The target is an HxlR family transcriptional regulator from Paenibacillus.

Target sequence: MGTEGKCPGAYSAIDVITGKWKPRILYRLAQSDSVRFNELRRFIPEITQKMLTSHLRELEEHDVVSRVIYAEVPPRVEYSLTAYGRNIIPILQSLQDWGMAHLEQGSDHSTGDRSPIK

Starting binder: SAAILRDIERKIRLLINWLRRIIAKHPLGGVEIGEDMEEDANIIEMYLEEVEEELEKIEGAEEIKRRIRRLIRELRELVREIKRLRREARQ

Modelled complex:
């Protein structure tokens, strides 16, 4: 009850876009009008096919992503951000910007110096 | 509409014929049931789910719909066979 009233919108958004893979999936989808399933796998080579399918399904259920299936030979599926889903991208960019600034607070001694380690 | 249903039937028959050729060539012609083929099978499953939803929305044309449902069952059996052959190839 007390925590429920603090930021319910933020909790809802976090449920939709958090995780190891969803921000990367959304970022890639934002770069093109549509993206094939295999292109997403190549962009995130460490994700399993099952995990990618599961995340895309979740995003589709939230109306963040849409898909089009082409029943040709061989078949293909393409994914796009919905108009609603594109509203998430500026939010992710702001989060990325804050995160980078946060990392810089802890790395003063290492900026710009890439001399060989010897 | 009937045009939509006929297009769906045509596409399902193309996919059936395609999978039958792949299964018939395995392992004789060197056609392997690899990760790409399992992925194609998964896409076909997604397509069939969408077809079933579309059939529920279209009024009438029950003869064509019954034909399509029979083809869906046949295609799903072929998809299961592809996945079975894939599992065997992994062992």

All structures and binding outcomes here are computational predictions, and none has been measured.

What do M46L and Y47I, in the binder's second helix, do to the starting design? The modelled interface deteriorates. Position 46 leaves target R67 for F37 and T53, while position 47 keeps target I69 but trades A71 for P75. The shorter side chains may cover the target's strand less well. The starting design remains the incumbent, the best so far.

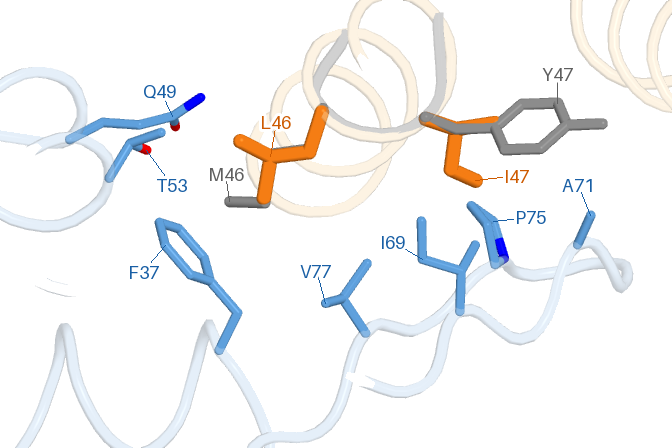
M46L and Y47I near target F37, T53, I69, A71 and P75, with the old binder laid onto the new pose, old side chains gray, new ones orange and target residues blue. These views use one predicted model apiece and draw its polar contacts as dashes; a bond that most other predictions lack is treated as absent in the text.

How does the binder fare with W18R in its first helix and E39H and I43V in its second? It is predicted to bind far worse. Binder W18 had covered the target's V73–P74–P75 loop, a nonpolar surface that probably suits arginine poorly. The variant has no reliable placement, however, so no single substitution can be blamed.

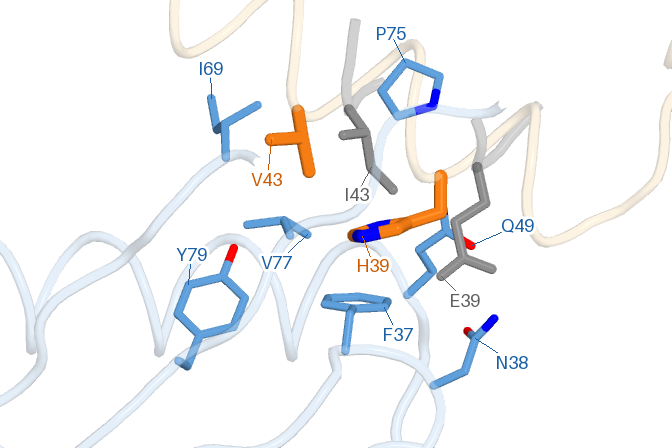
I43V and E39H near target F37, N38, Q49, P75 and V77.

What if E39H comes with K83Y, in the third helix? The modelled interface improves, and both substitutions enter the incumbent. Binder E39 had a hydrogen bond to target N38 and a salt bridge to R41. Histidine gives these up, keeps Q49 and settles against F37, perhaps a good partner for its ring. Position 83 has no lasting target contact either way, though its share is not isolated.

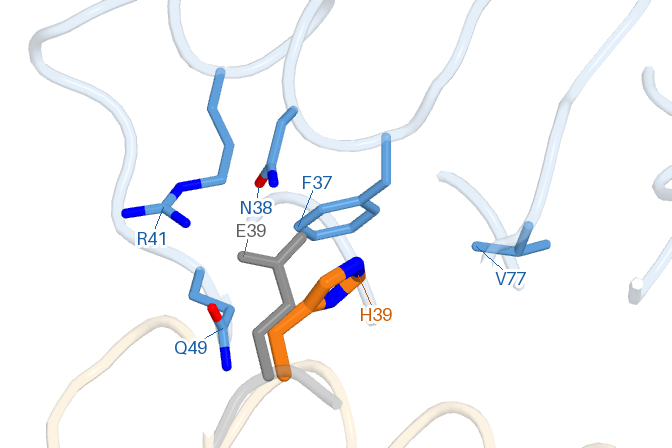
E39H beside target F37, N38, R41 and Q49.

What follows from L14G, H39F and E50H? Predicted binding is worse. The pose shifts, F39 does not keep histidine's contacts with target F37 and Q49, and H50 retains target I69 without the salt bridge to R67. Position 14 only grazes the target, but glycine may loosen the first helix.

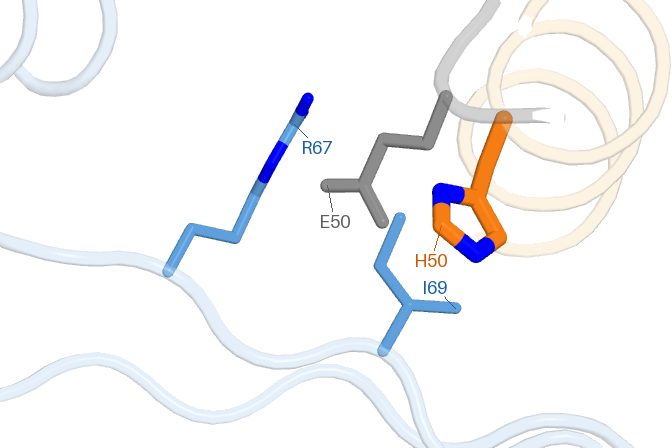
E50H beside target R67 and I69.

How do I43M and E50I, both in the second helix, compare with the incumbent? The modelled interface deteriorates sharply. M43 keeps target P75 and V77 but exchanges R76 for F37, and binder residues 18 and 40 lose P75. I50 touches target I69 but cannot pair with R67, again suggesting that an acid is useful here.

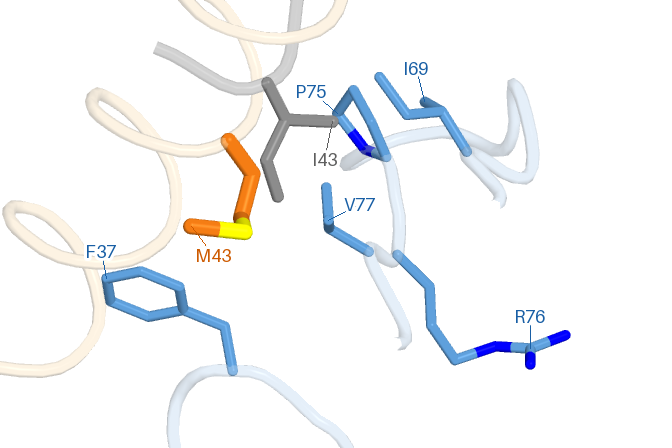
I43M among target F37, P75, R76 and V77.

What happens when L15V and E38D each shorten a side chain? The design is predicted to bind much worse. Position 15 only brushes the target's loop and position 38 its Q49, before and after, though binder H39 moves from Q49 to N38. These contacts hardly explain so large a drop. Both new residues favor helices less, which might contribute.

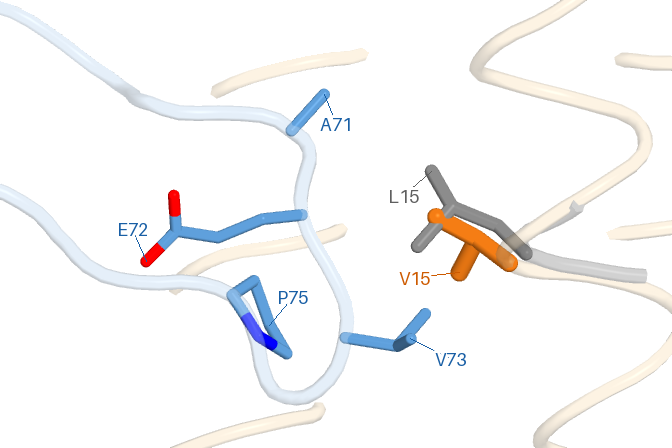
L15V beside target A71, E72, V73 and P75.

What is the effect of W18V, D40W and I44Y? The modelled interface deteriorates. V18 keeps only target V73, while W40, on the second helix, now covers V73, P74 and P75. Y44 rests on P75 and hydrogen-bonds to the backbone of target E72. The new contacts apparently do not make up for the ring lost at 18, or the added bulk has its own cost.

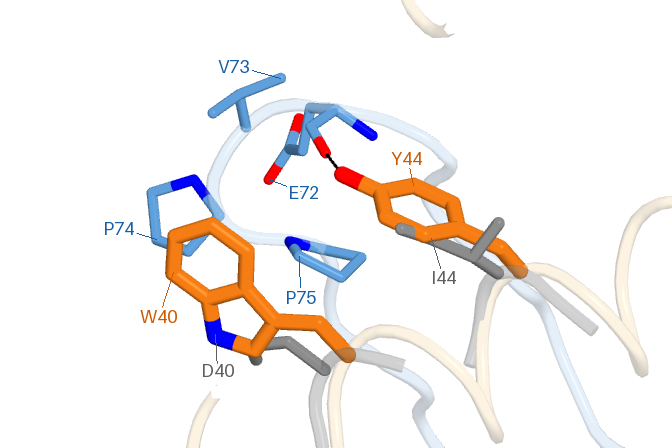
D40W and I44Y along target E72, V73, P74 and P75.

Where do W18I, D40M and I43D lead? Predicted binding falls steeply, and the binder cannot be placed with confidence. All three original residues touched target P75. Putting a charge at 43, against nonpolar P75 and V77, is a plausible cause, as is removing the ring at 18.

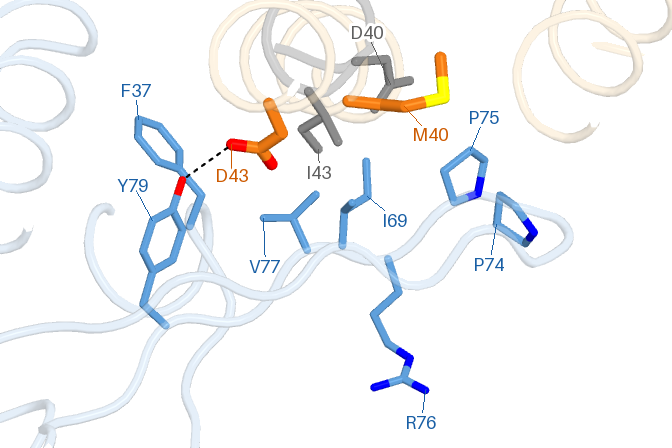
I43D and D40M near target P74, P75, R76 and V77.

What does valine do at two sites, through K11V and E35V? The binder is predicted to bind worse. V11, in the first helix, touches target A71 as lysine did. V35, in the second, loses the salt bridge to target R41, and binder H39 loses Q49. The missing charge pair is the likeliest explanation.

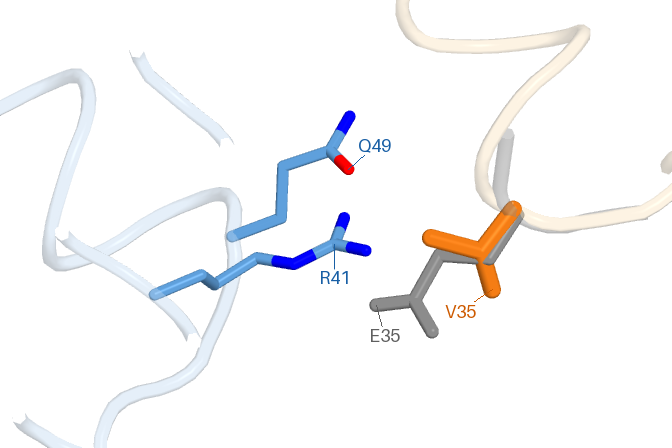
E35V beside target R41 and Q49.

How does the interface respond to L14K, D40F and Y47E? In the model it deteriorates greatly. The binder takes a different pose, with K14 off the target and F40 against target I69 and P75. E47 forms a salt bridge to target R67 but abandons I69 and A71, where tyrosine's broad face probably fits better.

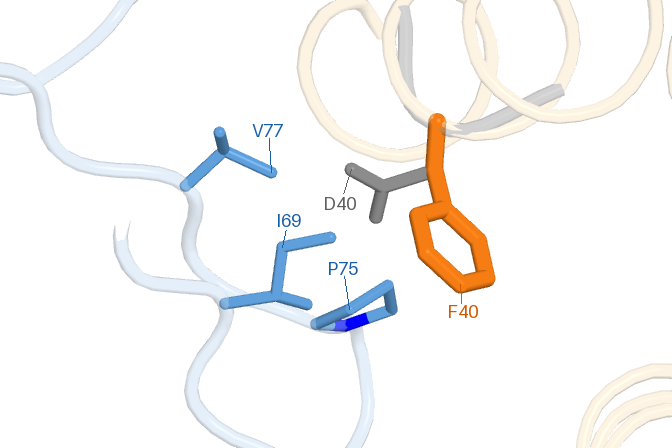
D40F near target I69, P75 and V77, with the old binder laid onto the new pose.

What comes of E38Y and E50P? Predicted binding is far worse. Position 38 still only skims target Q49, whereas P50 loses both target R67 and I69. Proline also lacks the backbone hydrogen that a helix needs, so it may distort the second helix.

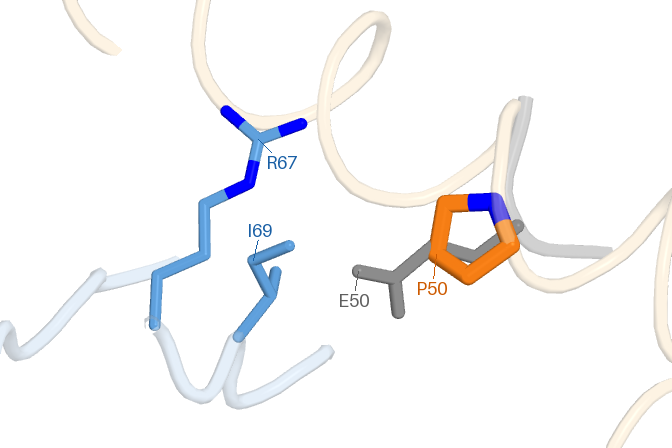
E50P near target R67 and I69.

How does a round of E35S, E38L and M46I turn out? The modelled interface deteriorates markedly. I46 keeps target R67 and adds I69, but S35 loses the salt bridge to target R41, and L38 drifts from Q49. As with valine, an uncharged residue at 35 may leave the arginine short of a partner.

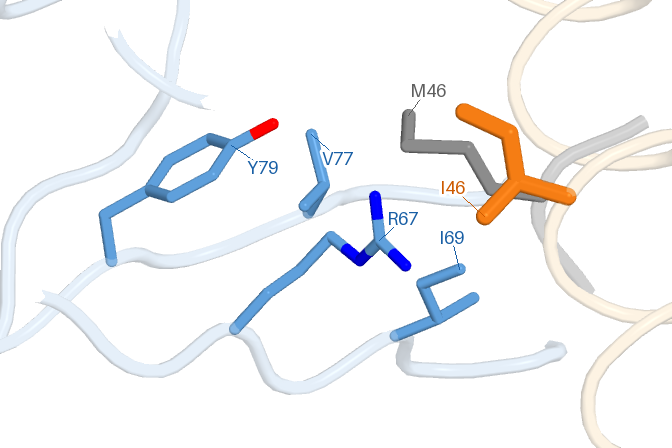
M46I beside target R67, I69, V77 and Y79.

What about N42D and Y47R, both on the second helix? The design is predicted to bind far worse, with no dependable arrangement of the complex. Binder N42 had only grazed target Q49, while Y47 lay on I69 and A71. Arginine may suit that nonpolar patch poorly and could be repelled by target R67.

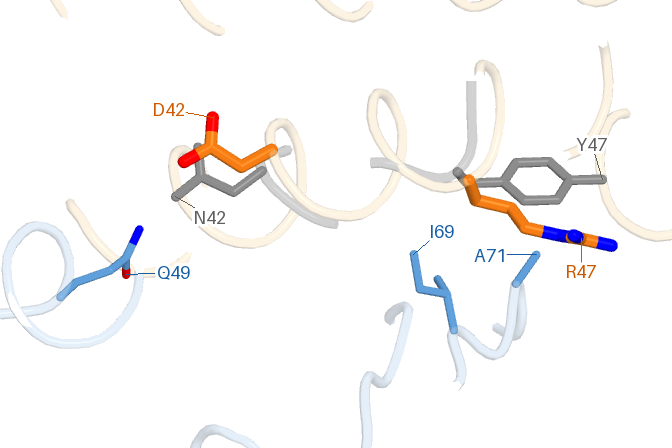
Y47R and N42D near target Q49, I69 and A71.

What changes with H39W and I43Q? The modelled interface is much poorer. W39 touches target F37 and V77 and hydrogen-bonds to T53, but Q43 keeps only V77, losing P75 and R76. Binder E35 also loses its salt bridge to target R41. The large ring may displace the helix, and polar glutamine probably fits the site at 43 poorly.

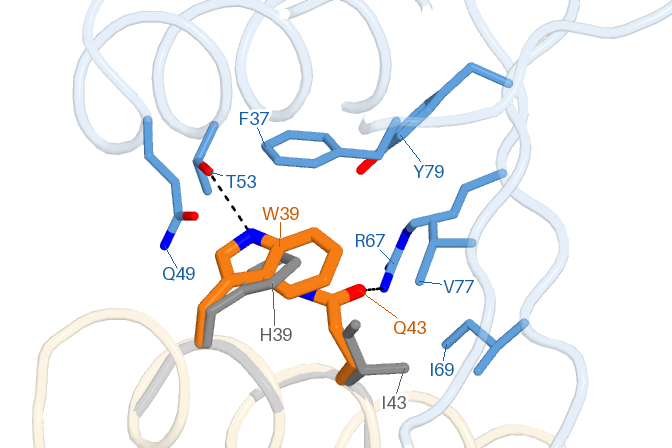
H39W and I43Q near target F37, T53 and V77, with the old binder laid onto the new pose.

What results from W18Y, D40Q and I43V? The binder is predicted to bind better, and this becomes the incumbent. All three keep their target contacts: Y18 with V73 through P75, Q40 with P75, and V43 with P75 through V77. Binder L15 now meets target P75, D36 forms a salt bridge to R41, and E35 gains a backbone hydrogen bond with Q49. A smaller ring, a neutral residue at 40 and a shorter branch may together allow closer seating. Valine at 43 is thus tolerated, which points to W18R in the second round.

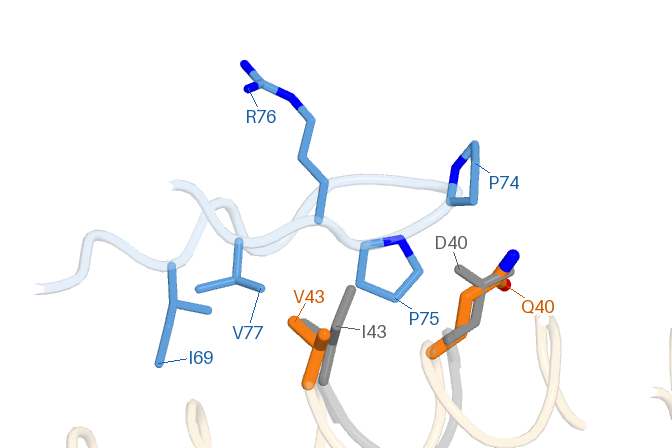
I43V and D40Q beside target P74, P75, R76 and V77.

How does this incumbent take R21A, D36N and V43P? Its modelled interface deteriorates severely, leaving no trustworthy pose. Binder R21, in the first helix, had only brushed target V73. N36 lacks the charge that paired with target R41, and proline at 43 probably disrupts the helix in the middle of the interface.

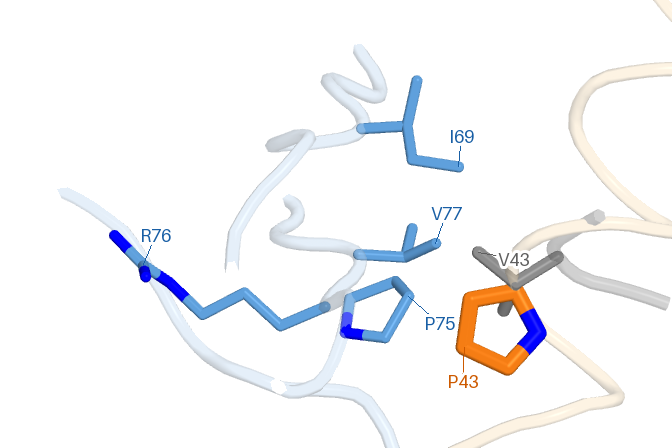
V43P near target I69, P75, R76 and V77.

What do D36Q, V43F and M46E bring? Predicted binding is much worse, and the binder's position is uncertain. Q36 removes the charge facing target R41, and phenylalanine may be too large for the space by P75 and V77. Glutamate could in principle pair with target R67, but it replaces a methionine that also covered I69.

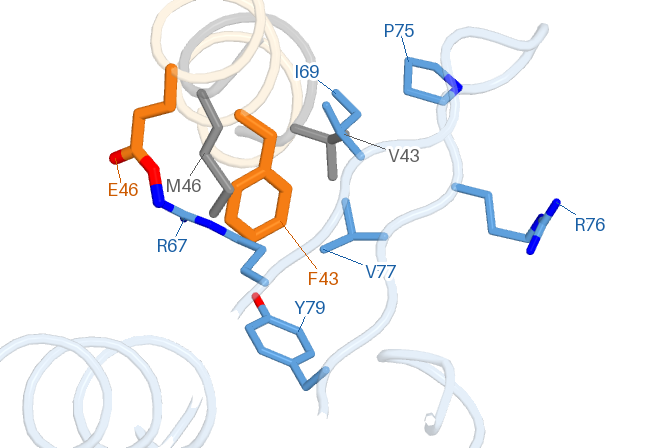
V43F and M46E near target R67, I69, P75 and V77.

And how do Y18L, D36Q and M46Q fare? This variant is predicted to bind far worse and has no credible placement. It removes the ring over the target's loop, the acid at 36 and the nonpolar cover for target R67 and I69. Any of these losses could matter.

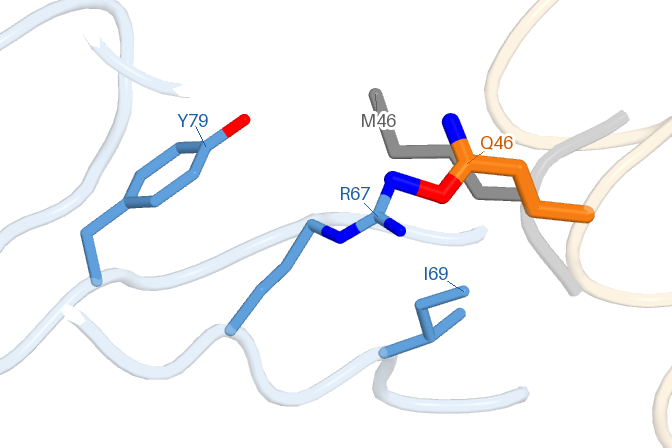
M46Q near target R67, I69 and Y79.

The best design overall carries W18Y, E39H, D40Q, I43V and K83Y. It is predicted to bind far better than the start, and its interface is modelled with confidence.

Final binder: SAAILRDIERKIRLLINYLRRIIAKHPLGGVEIGEDMEHQANVIEMYLEEVEEELEKIEGAEEIKRRIRRLIRELRELVREIYRLRREARQ

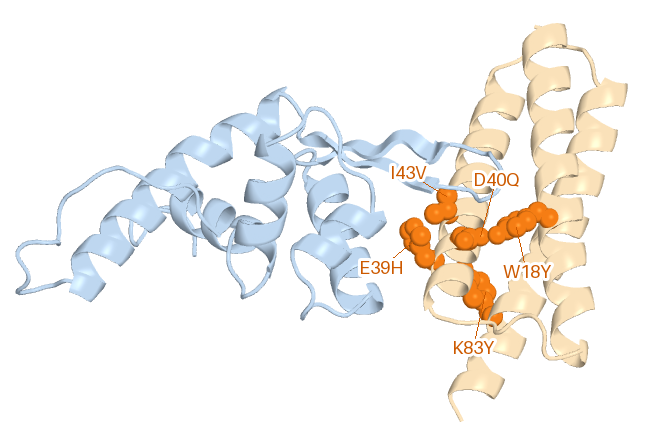
The final complex, with the target pale blue, the binder pale orange and side chains that differ from the start as orange spheres.

The predictions favor a binder that encloses the target's loop around P75, with an aromatic residue at 18, a compact branched nonpolar one at 43, and support from L15, Q40 and I44. Binder M46 and Y47 cover the neighboring strand at target I69. Acids at 35 and 36 meet target R41, and another at 50 meets R67. At 39, facing target F37, designs with histidine fare better than those with phenylalanine or tryptophan.

Because substitutions always come in groups, these preferences are inferences. The predictions argue against losing the ring at 18, putting polar or bulky residues at 43, charging 47, neutralizing the three acids, or placing proline in the second helix.